# Fitting an antibody to an excisionase-family protein

An aspartate on a helix near the N-terminus puts a negative charge at the edge of a patch rich in valine, leucine and phenylalanine. This is the site our antibody Fv meets on its target, an excisionase-family DNA-binding domain protein from Coriobacteriia. All structures and binding effects here are a prediction model's presumably reasonable guesses, not measurements.

Target: MSSVIEDLAALPRFLTVKETCAFLGVSASTVKRFVKSGDLRQWTPERGHRKITRDSVARLVGVDPACIPNRRKSTE

Starting antibody: VH: QVQLVQSGAEVKKPGASVKVSCKASGYTYKAVFIHWVRQAPGQGLEWMGYILLYGDDTKYNEKFKGKATMTSDTSASTAYMELSSLRSDDTAVYYCARPEYPPRLYLAYWGQGTTVTVSS VL: DIVMTQSPSTLSASVGDRVTITCKASQSISSYLAWYQQKPGKAPKLLISDASTLQSGVPSRFSGSGSGTEFTLTISSLQPDDFATYFCQQYRSLPLTFGQGTKLEIK

This is the structural model for those sequences.
């Protein structure tokens, strides 16, 4: 498994803007720009803050979201 | 095939400026960061900073703030670095480089380098 | 800044030798370390990422190990193509920093 797929698998399926900025190394204004252009996909829960889909983050860094395993790392 | 192609060698006098280009190709339109690394003659590698190729996000090594200005032309897939107020100790090879993926900042792809010579 | 210190600065060796180059970080960098090979007049070439992950197309005689503050690059059986300068680089934090280099010369 490449390091990028491992890094993506460790992310929640829905990221905050802050988590997205940290992963991509970009500003919040750039995240907003990517959402507006459709390069990132926003998901808005019924209550709470808007989120960025991990699938769109994966596509933005050149990874097919289907290649990300569903396995979550144990905390043991 | 990822490819980074840099502009040609430059000879400048002290006090002048120079703008080096780095054209990126061989990738899909994604979060692509271009890093700049310098190497003075016979010396090691110094990281200068990075720029998002398709945006305005930059990070500078504090050592080069005021000396280096990084910009990009999204339509040309080209990053630029301008060095101002050149001195003889700015003589170096300047590389552009790109990490494999944004979270891991090891530099997988390198341009051929641009030699900048500053002579009095 | 995290200072990266390589040793030795120059290493003389013969074809077939096992060589080891070390790199020490001034503070823990976990496993966020890369190794590069550079030949005269050429850009550096990435050999190893994440302290131990061999890059595609890099011969298996190259290996990396370590975590925290001490790291090694090993060439198990030196070949003529391996005479070059080697750099480590940390990417735990900005600014990215490189070791000063180890020149590997033919004995």
């Amino acid at each position: 498994m490449s390091s990028v797929i491992e890094d993506l698998a460790a992310l929640p399926r829905f990221l905050t803007v802050k988590e997205t900025c940290a992963f991509l190394g970009v500003s919040a204004s750039t995240v907003k720009r990517f959402v507006k252009s459709g390069d990132l996909r926003q998901w808005t829960p019924e209550r709470g803050h808007r989120k960025i889909t991990r699938d769109s983050v994966a596509r933005l860094v050149g990874v097919d979201p289907a290649c990300i395993p569903n396995r979550r790392k144990s905390t043991e | 095939q990822v490819q980074l192609v840099q502009s040609g060698a430059e000879v400048k006098k002290p006090g002048a400026s120079v703008k080096v280009s780095c054209k990126a190709s061989g990738y899909t339109y994604k979060a692509v960061f271009i890093h700049w690394v310098r190497q003075a003659p016979g010396q090691g590698l110094e990281w200068m900073g990075y720029i998002l190729l398709y945006g305005d996000d930059t990070k500078y090594n504090e050592k080069f703030k005021g000396k280096a200005t990084m910009t990009s032309d999204t339509s040309a897939s080209t990053a630029y670095m301008e060095l101002s107020s050149l001195r003889s100790d700015d003589t170096a090879v300047y590389y552009c480089a790109r990490p494999e993926y944004p979270p891991r900042l090891y530099l997988a792809y390198w341009g051929q380098g641009t030699t900048v010579t500053v002579s009095s | 800044d995290i200072v990266m210190t390589q040793s030795p600065s120059t290493l003389s060796a013969s074809v077939g030798d096992r060589v080891t180059i070390t790199c020490k970080a001034s503070q823990s960098i976990s496993s966020y370390l890369a190794w590069y090979q550079q030949k005269p007049g050429k850009a550096p070439k990435l050999l190893i990422s994440d302290a131990s992950t061999l890059q595609s197309g890099v011969p298996s005689r190259f290996s990396g190990s370590g975590s925290g503050t001490e790291f090694t690059l090993t060439i198990s059986s030196l070949q003529p193509d391996d005479f070059a300068t080697y750099f480590c680089q940390q990417y735990r934090s900005l600014p990215l920093t490189f070791g000063q280099g180890t020149k590997l010369e033919i004995k």

Antibody residues carry H: or L: for the heavy or light chain, numbered sequentially along each. Target residues have no prefix.

The starting design is our first lead. Its CDR-H1 rests against V26 and L60, CDR-H2 hydrogen-bonds to S27 and T30, and CDR-H3 covers V4, F23, L24 and V61 while pairing H:R104 with that aspartate, D7.

## H:Y101→S

H:Y101, in CDR-H3, lies against V4. Shrinking it to serine leaves predicted binding about the same, and the current lead stays. Serine still touches V4, suggesting that the aromatic ring adds little.

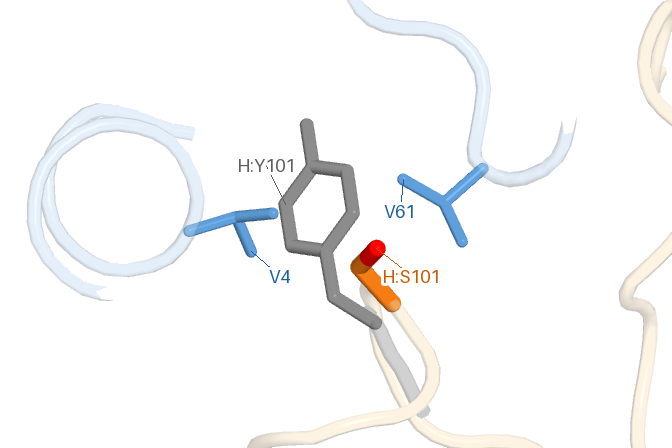
H:Y101→S beside V4 and V61, with the old side chain gray, the new one orange and target residues blue. These views use one predicted model apiece and draw its polar contacts as dashes; only those that persist from model to model count as bonds in the text.

## H:Y101→I/H:P102→M

This mutant replaces both the tyrosine on V4 and the proline that sits against L24 and V61. It is predicted to weaken binding. Isoleucine keeps V4 and methionine keeps V61, but the antibody shifts, separating H:A31 from L60 and H:F33 from V26. Losing proline's rigidity may contribute.

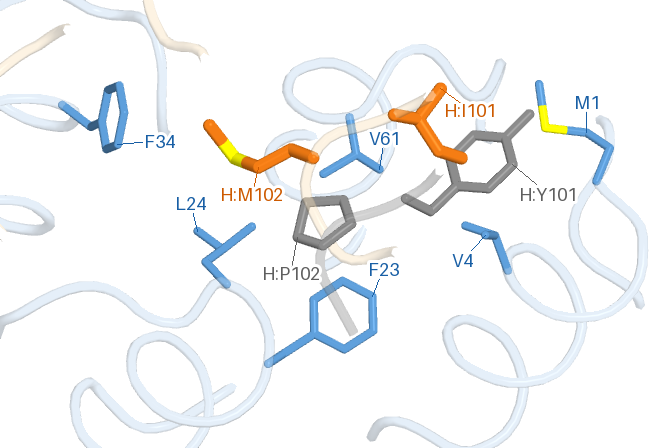
H:Y101→I/H:P102→M with V4, F23, L24 and V61.

## H:D56→T/H:Y101→R

H:D56, in CDR-H2, only grazes T30 and R33, while H:Y101 leans on V4. The result is a predicted gain, and this mutant becomes the current lead.

Threonine makes no lasting contact. Arginine lies along M1 and V4 and hydrogen-bonds to the backbone of V61 and G62. Its long stem suits a nonpolar surface and its tip suits carbonyl oxygens, though this pair alone cannot assign the credit.

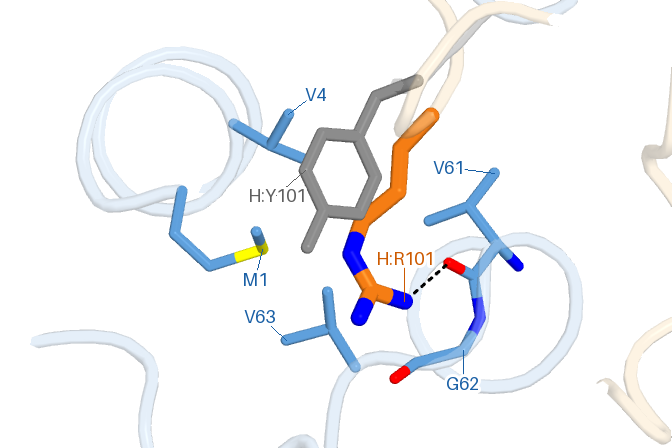
H:Y101→R with M1, V4, V61 and G62.

## H:K30→W/H:Y54→L

In CDR-H1, H:K30 forms a salt bridge with D39 and a backbone hydrogen bond with L60. H:Y54, in CDR-H2, brushes R33 and F34. Replacing both brings a large predicted loss. The antibody docks differently, with tryptophan on F23, L24 and G25 and leucine on L60 and V61. The lost charge pair may have helped set its orientation.

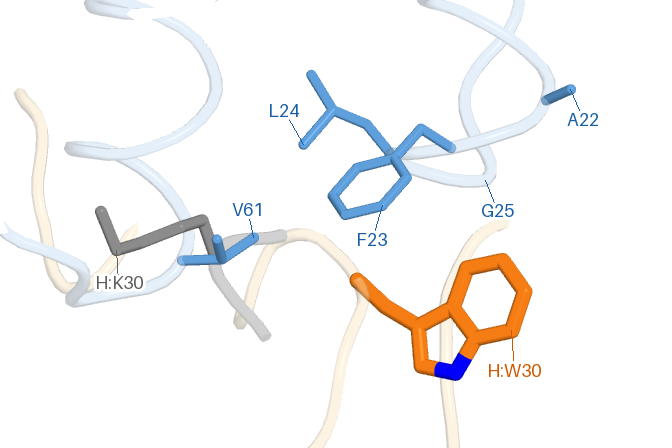
H:K30→W near F23, L24 and G25, with the old antibody overlaid on the new pose.

## H:R101→L

H:R101 touches M1 and V4 and bonds to the V61 and G62 backbone. Leucine is predicted to weaken binding greatly. It still reaches V4, but its side chain cannot donate hydrogen bonds, which points to arginine's polar tip as the valuable part.

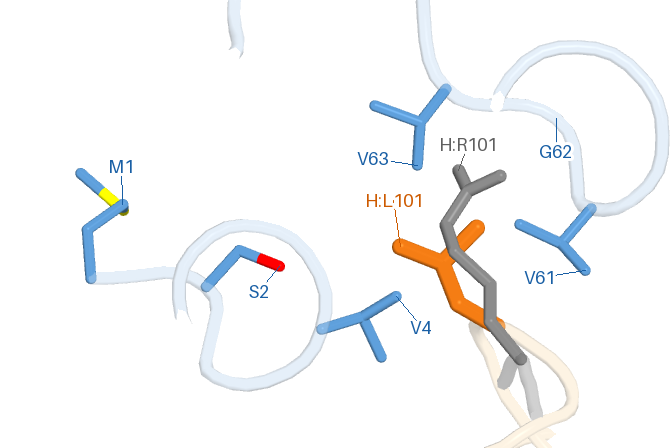
H:R101→L with M1, V4, V61 and G62.

## H:Y29→V/H:D57→L

H:Y29, in CDR-H1, covers L60, V61 and G62. H:D57, in CDR-H2, touches V26 and hydrogen-bonds to S27 and T30. The predicted loss is large. In a different pose, valine skims R33 and leucine lands on L24 and V61. Removing aspartate's polar anchor is a plausible cause, although valine may share the blame.

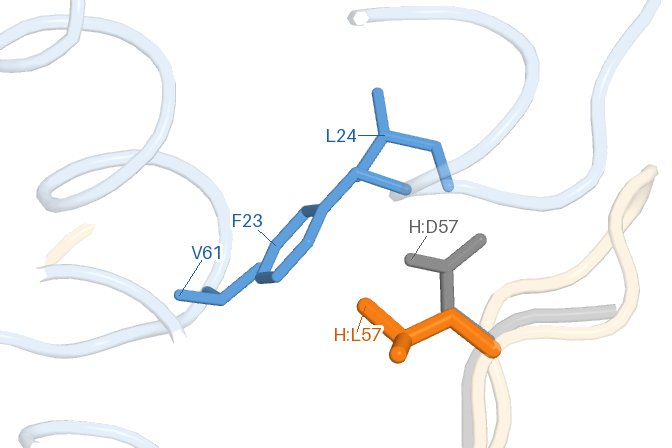
H:D57→L near F23, L24 and V61, with the old antibody overlaid on the new pose.

## H:E100→M/H:Y106→D

Both positions lie in CDR-H3, where H:E100 has no stable target contact and H:Y106 lightly touches M1 and S3. Predicted binding falls sharply. Neither new residue engages the target, and the salt bridge from H:R104 to D7 disappears. Perhaps the new aspartate repels D7 or competes for the arginine.

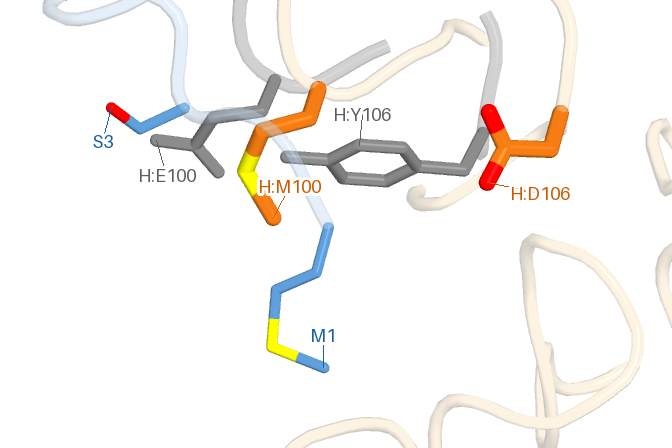
H:E100→M/H:Y106→D with M1 and S3.

## H:K30→F/H:Y54→V

The lysine paired with D39 and the tyrosine near R33 and F34 change together again. This mutant is predicted to weaken binding severely. No reliable pose emerges, so there are no new contacts to interpret. Both hydrophobic pairs fare badly here, but neither reveals which position matters more.

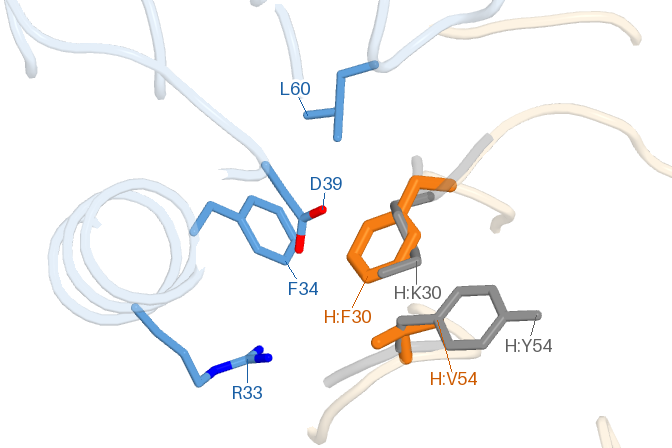
H:K30→F/H:Y54→V with R33, F34, D39 and L60.

## H:F33→N/H:R101→V

H:F33, in CDR-H1, rests on V26, and H:R101 holds the V61 and G62 backbone. A large predicted loss follows. Asparagine only grazes L24 and G25, while valine keeps V4 without the hydrogen bonds. Losing arginine could be enough to explain this, so the ring's contribution remains uncertain.

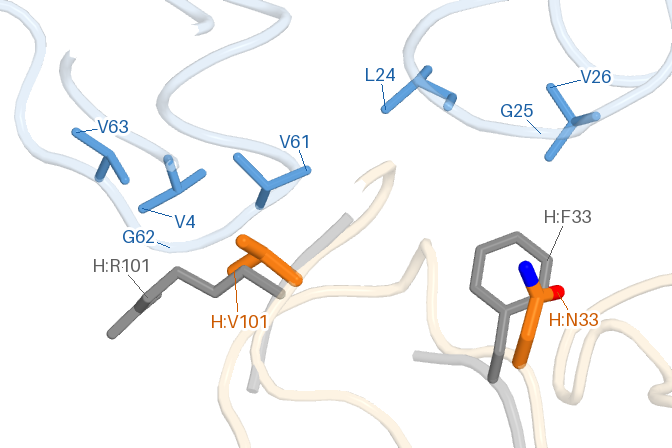
H:F33→N/H:R101→V with V4, V26, V61 and G62.

## H:Y29→L

The tyrosine over L60, V61 and G62 now changes alone. Leucine is predicted to strengthen binding and joins the current lead.

It keeps V61 and G62. H:K30 and H:A31 give up their backbone bonds to L60, while H:F33 gains L24 and G25 and H:P102 regains L24. The smaller side chain may let the neighboring residues settle more closely onto the hydrophobic patch.

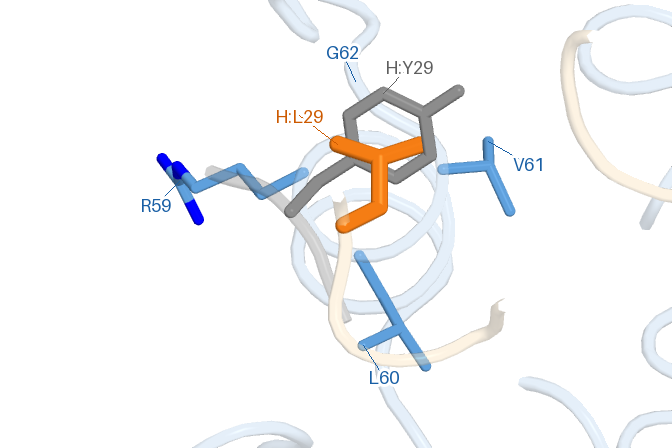
H:Y29→L with R59, L60, V61 and G62.

## H:R101→T

In the current lead, H:R101 still spans V4 and the V61 and G62 backbone. Threonine produces a steep predicted loss. The V4 contact survives and the hydrogen bonds vanish, suggesting that a polar group here also needs reach.

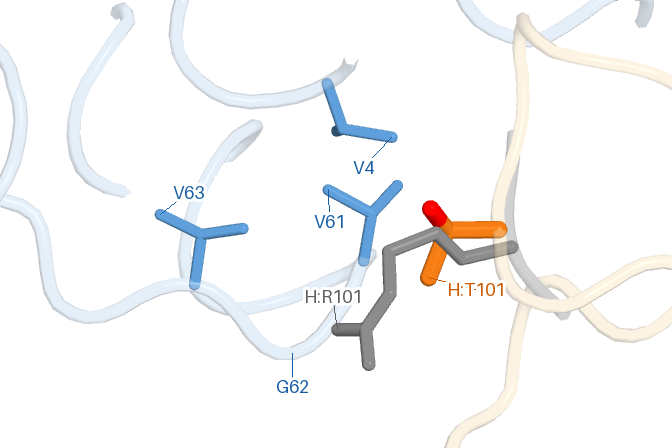
H:R101→T with V4, V61, G62 and V63.

## H:E100→L

H:E100 has no regular partner on the target. With leucine, predicted binding is essentially unchanged, so the current lead is retained. Leucine finds no partner either, and the negative charge appears dispensable.

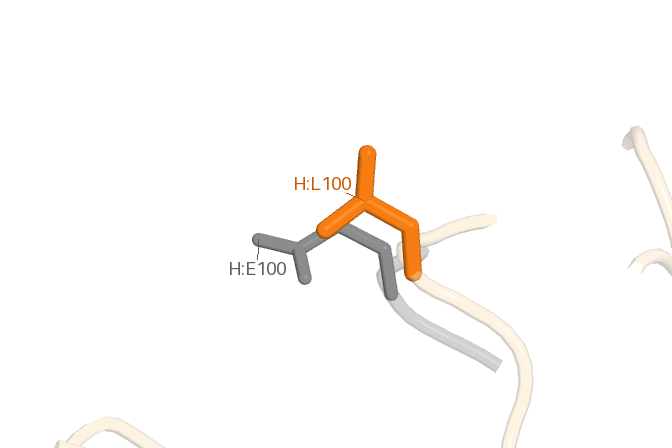
H:E100→L, with no target residue close enough to draw.

## H:E100→L/H:L105→R

The same mutation now comes with a change at H:L105, another CDR-H3 residue without a persistent target contact. Together they give a predicted gain, and both enter the current lead.

H:R105 just brushes G25, H:R104 picks up S3, and H:F33 loses L24. Since H:E100→L alone is neutral, the arginine probably drives the gain, possibly with leucine's help. These small contact changes do not explain why.

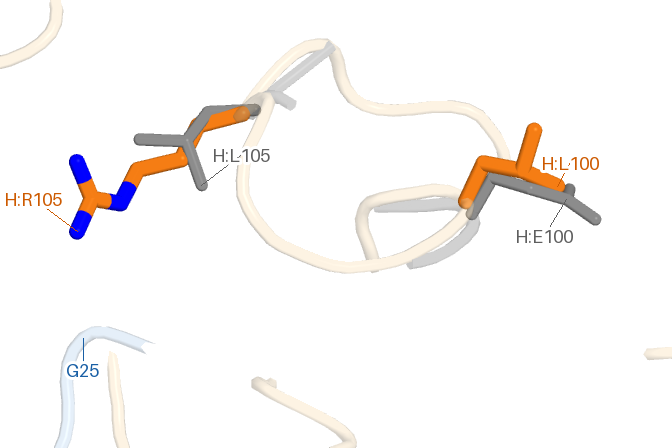
H:E100→L/H:L105→R with G25.

## H:D57→L

H:D57 sits against V26 and hydrogen-bonds to the S27 backbone and the S27 and T30 side chains. On its own, leucine is predicted to weaken binding drastically. The antibody adopts another pose, with leucine against L24. A carboxylate can accept bonds from backbone NH and hydroxyl groups, as leucine's side chain cannot, so aspartate probably holds the antibody in register.

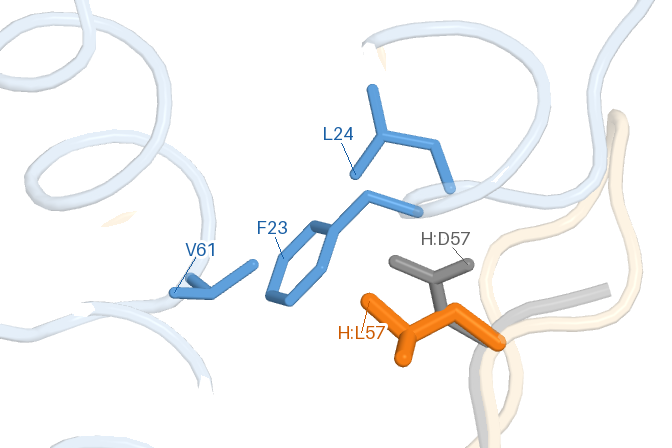
H:D57→L near F23, L24 and V61, with the old antibody superimposed on the new pose.

## H:R101→T/H:P102→A

H:R101 touches V4 and bonds to V61 and G62, while H:P102 presses on L24 and V61. The pair brings a large predicted loss. Threonine manages a bond to the V61 backbone but misses G62, alanine hardly reaches L24 and V61, and H:P103 leaves D7. The shorter side chains apparently reproduce only part of the fit.

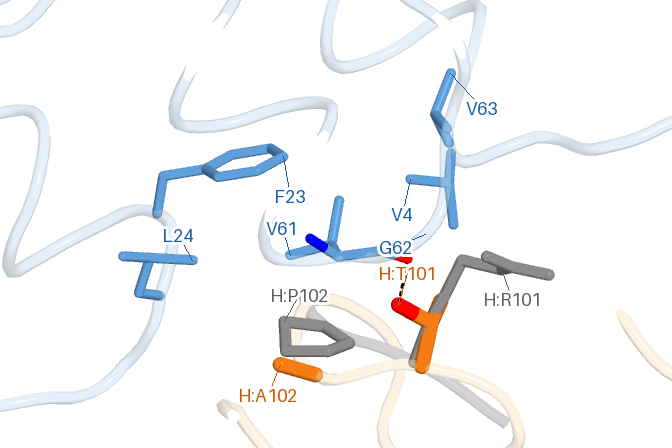
H:R101→T/H:P102→A with V4, L24, V61 and G62.

## The design with H:Y29→L/H:D56→T/H:E100→L/H:Y101→R/H:L105→R

The best design overall carries these mutations, with a large predicted gain over the start and a confidently modelled interface.

Final antibody: VH: QVQLVQSGAEVKKPGASVKVSCKASGYTLKAVFIHWVRQAPGQGLEWMGYILLYGTDTKYNEKFKGKATMTSDTSASTAYMELSSLRSDDTAVYYCARPLRPPRRYLAYWGQGTTVTVSS VL: DIVMTQSPSTLSASVGDRVTITCKASQSISSYLAWYQQKPGKAPKLLISDASTLQSGVPSRFSGSGSGTEFTLTISSLQPDDFATYFCQQYRSLPLTFGQGTKLEIK

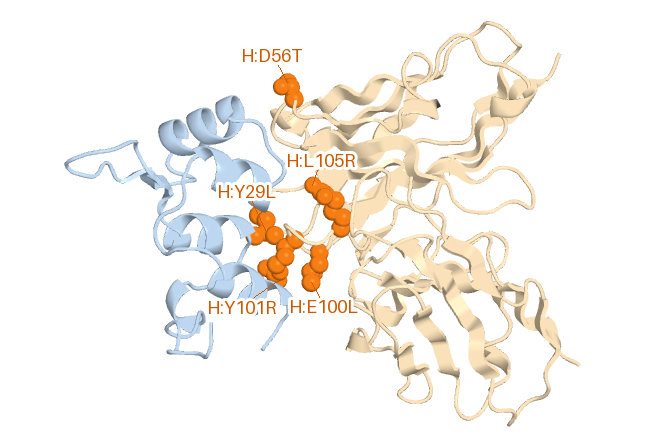
The final complex, with the target pale blue, the antibody pale orange and side chains that differ from the start as orange spheres.

## What this target wants

The predictions favor well-placed polar anchors around a hydrophobic center. The clearest are arginine at H:101, long enough to cross V4 and bond to the V61 and G62 backbone, and aspartate at H:57, facing S27 and T30. Against V61, leucine at H:29 is preferred to tyrosine.

With less certainty, because they change only in pairs, the predictions favor keeping lysine at H:30 for D39, phenylalanine at H:33 for G25 and V26, tyrosine at H:54 near R33, and proline at H:102 for L24 and V61. H:P103 on F23, H:R104 on D7 and L:D50 on S3 round out the modelled interface but are untested. Arginine at H:105 appears helpful alongside leucine at H:100.

The main thing to avoid is trading the polar anchors for hydrophobic or shorter side chains. Such mutants often still touch the target, yet are predicted to bind much more weakly. An acidic residue at H:106, near the D7 salt bridge, also looks risky.